Designing a minibinder against a Mesorhizobium PIN domain

The target is a PIN domain-containing protein from Mesorhizobium. The site is mostly helical, with one stretch presenting hydrophobic and basic side chains and another mixing hydrophobic and acidic ones. The binder is a helical miniprotein of 87 residues.

Target sequence: MADPLVDNDVVLKVCCYGLDAALITTLAKYGGTPAMLPLARYVVLGRIKRDRSLQSQETALAALERVLKDLGIVEPDEAEIHLAASFEAAAQARNLELDGGESQLLAILISRGLKLLITGDKRAVRAIEELAADKLTCGSIACLEQLIATILAQLGPVVLRQHICAEPAADRALTACFACRSSVIDLASIEEGLRSYIADLRKVASKVLVGANDLSGLVA

Starting binder: SDVTEFLRRLLLYQYEQKLAAYDEDDDDDDRRERRRFRRFLSRLPERTLRRLLRDFDRFADDDSDEEGARSYARALRKIERSFDRRR

Predicted starting complex, target first:
Amino acid sequence: MADPLVDNDVVLKVCCYGLDAALITTLAKYGGTPAMLPLARYVVLGRIKRDRSLQSQETALAALERVLKDLGIVEPDEAEIHLAASFEAAAQARNLELDGGESQLLAILISRGLKLLITGDKRAVRAIEELAADKLTCGSIACLEQLIATILAQLGPVVLRQHICAEPAADRALTACFACRSSVIDLASIEEGLRSYIADLRKVASKVLVGANDLSGLVA
Amino acid sequence: SDVTEFLRRLLLYQYEQKLAAYDEDDDDDDRRERRRFRRFLSRLPERTLRRLLRDFDRFADDDSDEEGARSYARALRKIERSFDRRR
Repeated sequence: MADPLVDNDVVLKVCCYGLDAALITTLAKYGGTPAMLPLARYVVLGRIKRDRSLQSQETALAALERVLKDLGIVEPDEAEIHLAASFEAAAQARNLELDGGESQLLAILISRGLKLLITGDKRAVRAIEELAADKLTCGSIACLEQLIATILAQLGPVVLRQHICAEPAADRALTACFACRSSVIDLASIEEGLRSYIADLRKVASKVLVGANDLSGLVA
Repeated sequence: SDVTEFLRRLLLYQYEQKLAAYDEDDDDDDRRERRRFRRFLSRLPERTLRRLLRDFDRFADDDSDEEGARSYARALRKIERSFDRRR
């Protein structure tokens, strides 16, 4: 079973939105049990505790506690650490933004021939395109908006909008897509917003980014 | 080497994130322990840094009945002393 990899930002935002169950259920349908680095729990915990903009820190902490029971843990081996270090060094040399966690996940993705890494950092996606497009299967990287589009198909727009708009500060792009400041929005507007953000990212990451607007095709 | 410095940065980041997860206050003792830990990491070879990264929580969580940054700082001193004795 190929496990999809998720970075800290994905775990954080999913927890902030209380979408922990949706993450697990959605990815079990298409890619298996999502896995993260061991350090991610501490990064996410600390960010939740320090984030004064959250409407409900309690909701986010409870979601984190639940999802940690279901997320897999992936640890890089010696060769993967060396590869991660080389990616981070190359990113720094080219003034690209790829941190140590993202470098480790990218190394694991490549070394183990995994099919999917989901990252919430668009600058990391651009860096991966520049550094590793020739080392990856095309369409191996997904953005947060593609994950959210997949969850949208499962939960529908009414339920998902309630989750997203409960935390309007957690992700500005999603707040815009779900029109959290408006009292009325329809499904077509949400889908168009998500597609627009995905299309903008595809302009700089056409090889590595998942080609569809959601993740449903990856299981095939 | 590049890999050794990468591992030092990861371990220091891990320390900062665990500290931030348990305690938001930064006092002179916390700053002193952070500097000491950075200096300790600078003496370690790659093989040791990899083992520390993998097993950090086991070394750091020996005093599991204490909470927050003070427990973590104490665990770091234990780790440091353990490695110094092996030199």

At the start, binder helix 1 runs from the target's H82, A85 and E88 across to its L39, Y42 and V43, while helix 3 meets target E78 and Y42. Every structure and every statement about binding here is a prediction from a computed model of the interface, with nothing measured. Each mutant is made from and compared with the working design, the best one so far. Swaps always refer to binder residues.

Mutant 1. V3T, Y13Q, E24V and R50I together leave predicted binding about the same. In helix 1, T3 still rests on target H82 but lets go of A85, and Q13 keeps target L39 but not V43. V24, in a loop, has no lasting contact. In helix 3, I50 trades a salt bridge with target E78 for packing against E78 and I81, which may offset the losses. The starting binder remains the working design.

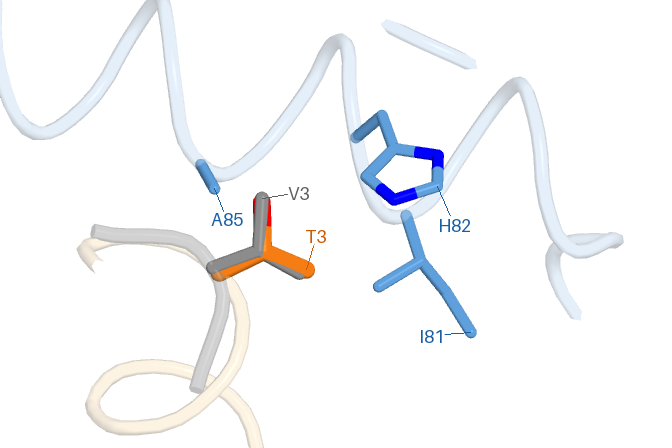
V3T near target I81, H82 and A85, with the old side chain gray, the new one orange and target residues blue. Here and below, any dashes link polar atoms that lie close in one sampled model; the description keeps to bonds found in a majority of the models.

Mutant 2. V3L with Y13L is predicted to weaken binding. Before the swaps, binder V3 sits against target H82 and A85, and binder Y13 covers L39 and V43. The mutant cannot be placed reliably, so neither leucine's contacts can be read. Keeping both positions hydrophobic is not enough, which suggests that shape matters at one or both. The pair is dropped.

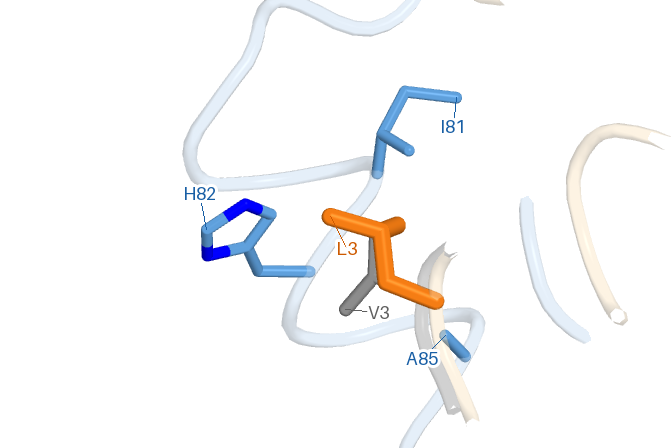
V3L with target I81, H82 and A85.

Mutant 3. With L10H, E46D and R50E, the binder is predicted to bind worse, and its position on the target becomes uncertain. Binder L10 had lain against target G100, E46 had hydrogen-bonded to target H82, and R50 had paired with target E78. Reversing that last charge could repel E78, and histidine may fit poorly against a glycine, but the effects cannot be separated. None is kept.

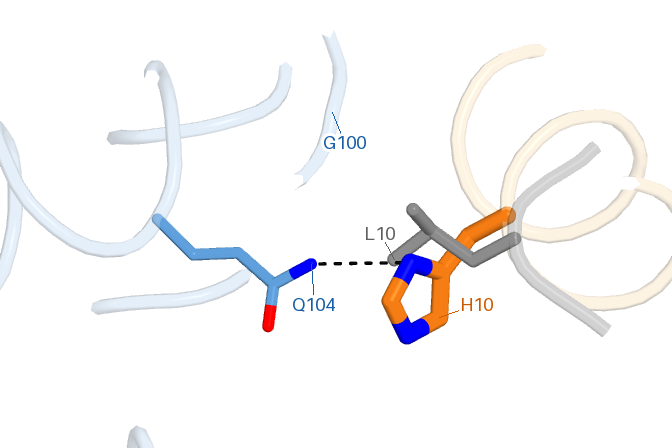
L10H beside target G100 and Q104.

Mutant 4. D57N and D61R, both in helix 3, are predicted to strengthen binding greatly. Binder D57 had hydrogen-bonded to target Y42, whereas N57 lies against target P38 and E75. Position 61 goes from no stable contact to a salt bridge with E75. Replacing two acids with an amide and a base plausibly suits this acidic loop.

The wider interface shifts too. Binder F6 and L53 gain target I81, and K18 hydrogen-bonds to target Y42, while binder L10, E46 and R50 lose their respective interactions with G100, H82 and E78. This becomes the working design.

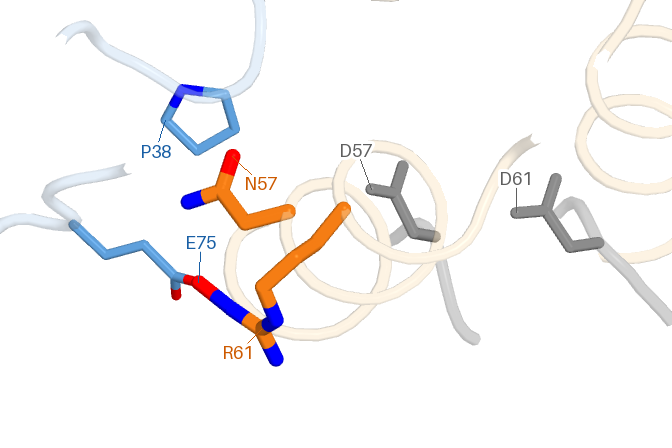
D57N and D61R with target P38 and E75, the old binder laid onto the new pose.

Mutant 5. The combination of D2L, R9H, D25K and A60W is predicted to bind more weakly. L2 gains packing on target A85 and A89, but H9 only grazes target E88, where arginine made a salt bridge. K25 stays unengaged. W60 moves off target P38 onto L39 and Y42, while binder F56 loses L39 and L53 loses I81. The missing charge pair and crowding by tryptophan are both plausible causes. The working design stands.

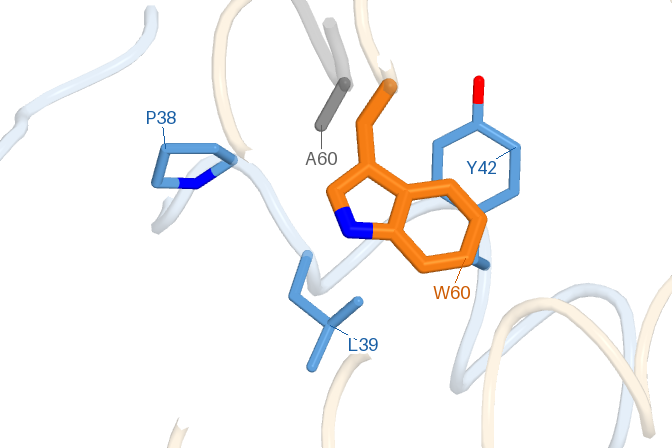
A60W among target P38, L39 and Y42.

Mutant 6. D2E plus N57R is predicted to weaken binding sharply, leaving no dependable model of the complex. Binder D2 had only brushed target A85 and A89, whereas N57 had nestled against target P38 and E75. Arginine might seem a natural partner for E75, but it may be too long here, and binder R61 already pairs with that acid. Either swap could contribute, and both are discarded.

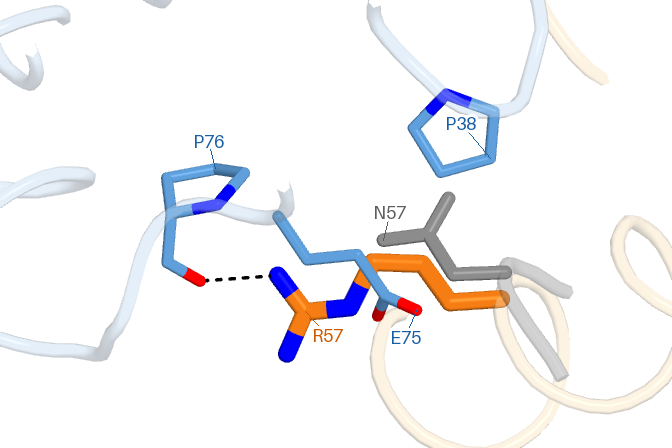
N57R near target P38, E75 and P76.

Mutant 7. D2V, L19M, A20L and L53F yield a binder predicted to bind more tightly. V2 packs against target A85 and A89, a nonpolar surface the aspartate hardly reached. L20 lays its side chain on target R50, F53 keeps the contact with target I81, and M19 stays off the target. Binder R54 also gains a salt bridge with target E78. Added hydrophobic contact is a likely benefit, though no swap is isolated. All four enter the working design.

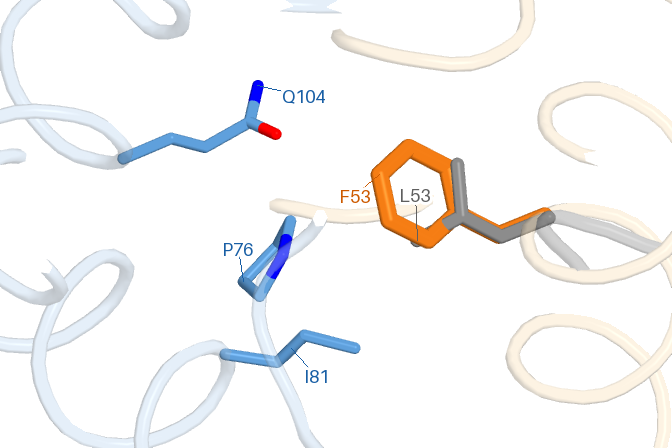
L53F with target P76, I81 and Q104.

Mutant 8. F6M with L7F is predicted to bind far worse. In the working design, the ring of binder F6 fills a pocket lined by target I81, A84, A85, E88, G100, S103 and Q104, with binder L7 alongside on I81. The mutant has no trustworthy placement. Flexible methionine may fill the pocket poorly, and a ring at position 7 may not compensate. Neither swap is retained.

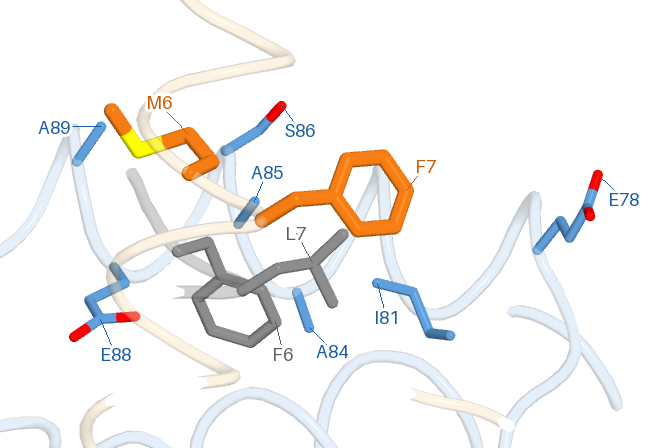
F6M and L7F near target I81, A84, A85 and E88.

Mutant 9. F6L, L7Q and D63S are predicted to weaken binding severely, and the binding geometry is unresolved. The swaps remove the ring from the pocket, put a polar group where leucine met target I81, and shorten a loop residue that hydrogen-bonded to target R41 and Y42. Loss of F6 is shared with mutant 8, making it a suspect, but so is loss of L7. The working design is unchanged.

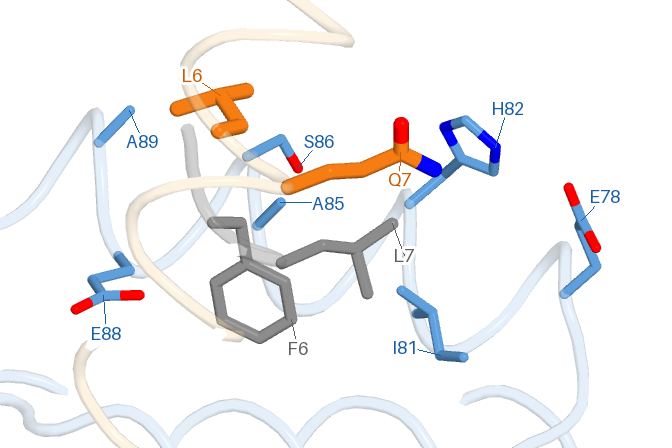
F6L and L7Q near target I81, H82, A85 and E88.

Mutant 10. L10V, K18L and D23G are predicted to strengthen binding. The smaller V10 now only skims target G100 and Q104. L18 gives up lysine's hydrogen bond to target Y42 but still packs against it, and G23, in the loop, comes just within reach of target R50. Binder L7 also loosens from target I81. Leucine may be a better partner for the tyrosine ring, but the contacts do not really explain the gain. All three are carried forward.

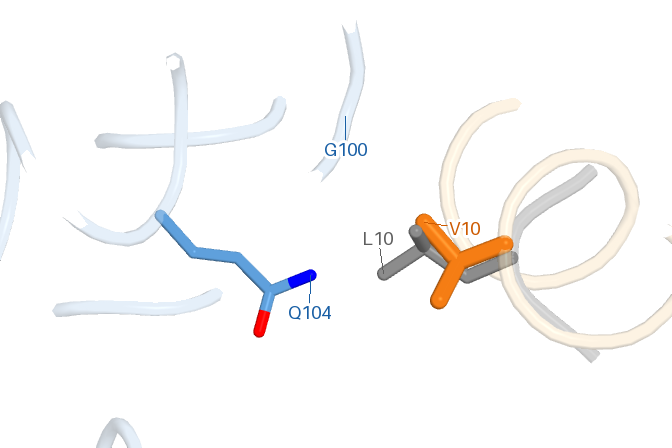
L10V beside target G100 and Q104.

Mutant 11. Q14M and Y22A make little difference to predicted binding. M14 lies on target L39 as glutamine did, while A22 gives up the tyrosine's packing on target Y42 and L45. Nearby, binder L18 gains L39 and A21 gains Y42, although F56 loses both. The ring at position 22 appears dispensable in this combination, perhaps because its neighbours compensate. The swaps are not adopted.

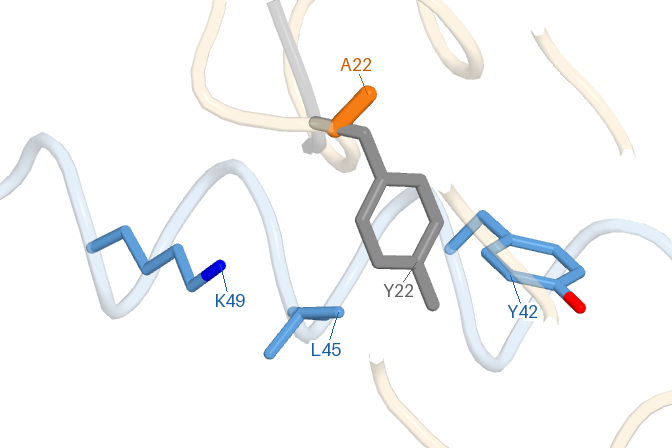
Y22A with target Y42, L45 and K49.

Mutant 12. Predicted binding holds level with V3T, S64A and K78R. T3 keeps valine's packing on target H82 and adds a hydrogen bond to it. A64 settles against target R41, which serine had barely reached, and binder position 78, in helix 4, has no lasting contact either way. The added contacts bring no clear advantage, so the working design stays.

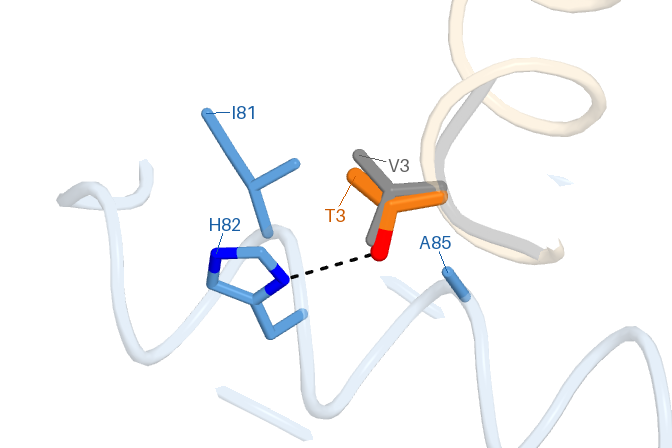
V3T with target I81, H82 and A85.

Mutant 13. V3T paired with E24V is predicted to bind about as well as the working design. Here T3 hydrogen-bonds to target H82 in place of packing on it, and V24 loses the glutamate's faint contact with target R50. Together with mutants 1 and 12, this suggests that position 3 accepts either of these small branched side chains. Neither swap is taken up.

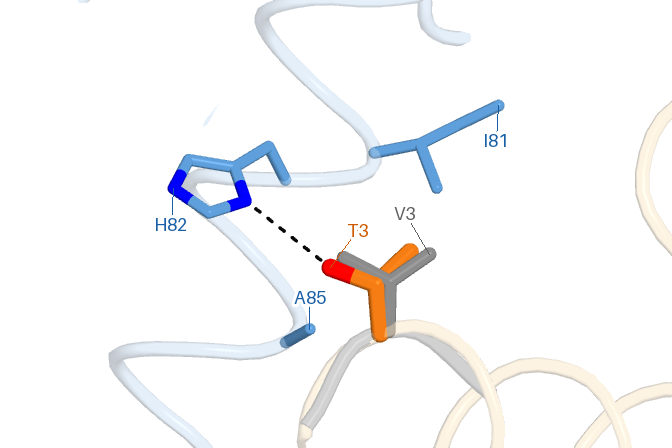
V3T next to target I81, H82 and A85.

Mutant 14. With L7M, L18N, Y22I and E24Q, the binder is predicted to bind much more weakly. M7 is as marginal at target I81 as leucine was, and Q24 loses only a faint contact. However, N18 leaves target Y42, and I22 leaves both Y42 and L45. In helix 3, binder F56 also loses Y42, F53 loses target P76, and R54 loses its salt bridge with E78.

Since mutant 11 tolerates losing Y22 while keeping L18, the short, polar N18, or the loss of both contacts at once, is a plausible cause. The mutant is set aside.

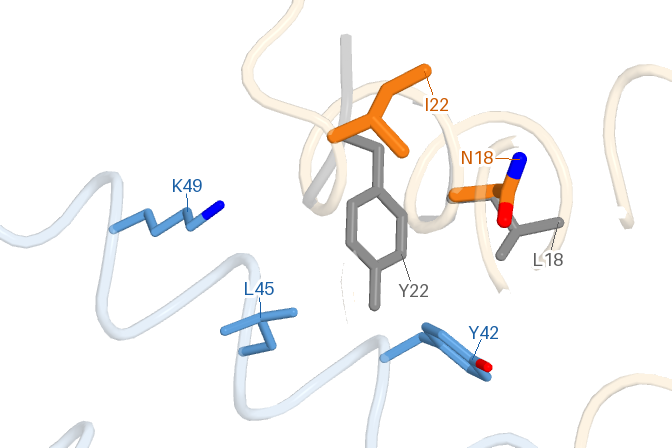
Y22I and L18N with target Y42, L45 and K49.

Mutant 15. F6M with L18I is predicted to bind worse. I18 still packs on target Y42. M6 keeps target A84, A85 and E88 but no longer reaches I81, G100 or Q104, leaving part of the pocket uncovered. With L7 intact this time, the result supports the inference that the phenylalanine ring matters, although L18I may contribute. Both swaps are dropped.

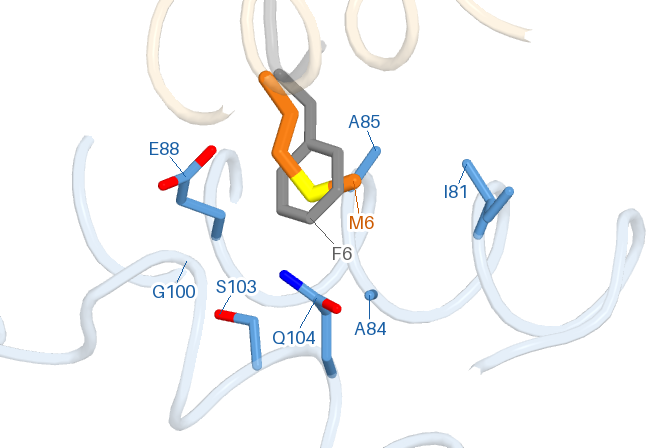
F6M among target I81, A84, A85, E88, G100 and Q104.

Mutant 16. Q17T, L20Y and R61P leave predicted binding essentially unchanged. T17 keeps target L39 and V43 and adds Y42, while Y20 extends its packing from target R50 to G46. P61 loses arginine's salt bridge with target E75 and its hydrogen bond to the I73 backbone, but binder R58 now pairs with E75. That handover may explain why losing R61 is tolerated. The working design is retained.

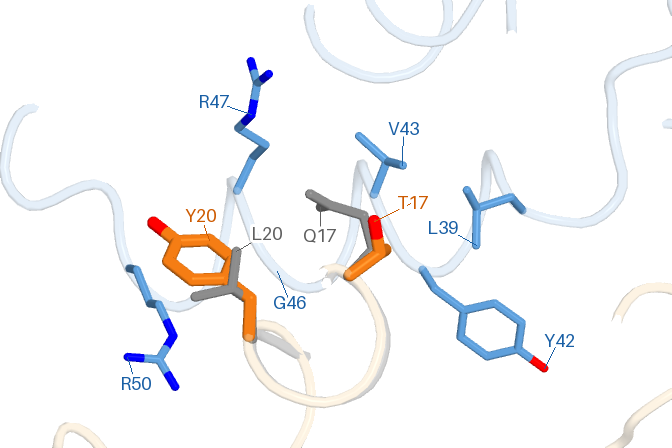
Q17T and L20Y with target L39, Y42, V43, G46 and R50.

Mutant 17. Y13Q, Q17E, F59H and S64A have no clear effect on predicted binding. Q13 again keeps target L39 and loses V43, while E17 touches both, as glutamine did. H59 remains at the fringe of target Y42, and A64 packs on target R41. These positions seem tolerant, and the swaps are not carried forward.

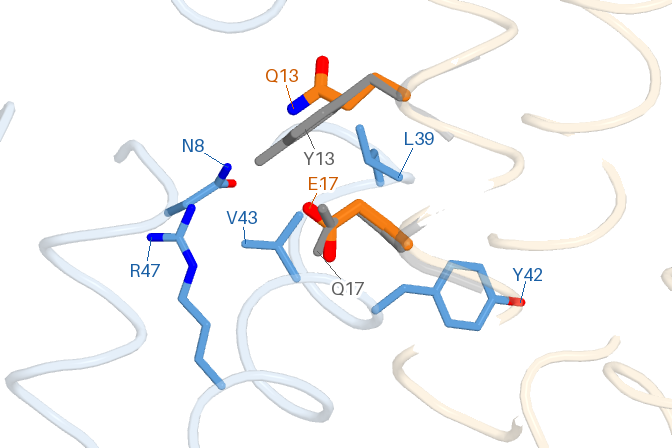
Q17E and Y13Q with target L39, Y42 and V43.

The best design overall is mutant 10, which carries D2V, L10V, K18L, L19M, A20L, D23G, L53F, D57N and D61R. Its interface is modelled with confidence, and it is predicted to bind far more tightly than the starting binder.

Final binder: SVVTEFLRRVLLYQYEQLMLAYGEDDDDDDRRERRRFRRFLSRLPERTLRRLFRDFNRFARDDSDEEGARSYARALRKIERSFDRRR

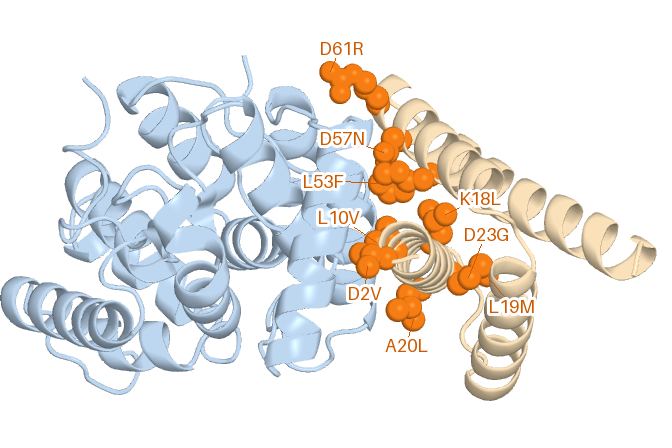
The whole final complex, with the target pale blue, the binder pale orange and side chains that differ from the start as orange spheres.

The predictions favor phenylalanine at binder position 6, filling the pocket around target I81, A84, A85 and G100. Beside it, they favor valine at 2 on target A89, valine or threonine at 3 on H82, and arginine at 9 to pair with E88. Farther along helix 1, the favored arrangement has leucine at 18 on target Y42, leucine or tyrosine at 20 on target R50, and A21 against target L45. Binder positions 13, 14 and 17 cover target L39 and V43 and appear to accept some variety.

On helix 3, the models favor hydrophobic packing from F53 on target P76 and I81 and from F56 on L39 and Y42. They also favor a compact, neutral N57 and arginines facing the target's acids, with position 54 reaching E78 and either 61 or 58 reaching E75.

The changes to avoid, all judged from combined swaps, are removing the ring at binder position 6, placing a short polar residue at 18, putting bulky side chains at 57 or 60, and turning acids toward target E75 and E78. Replacing binder L7 or R9 also calls for caution, since every mutant that does so is predicted to bind more weakly.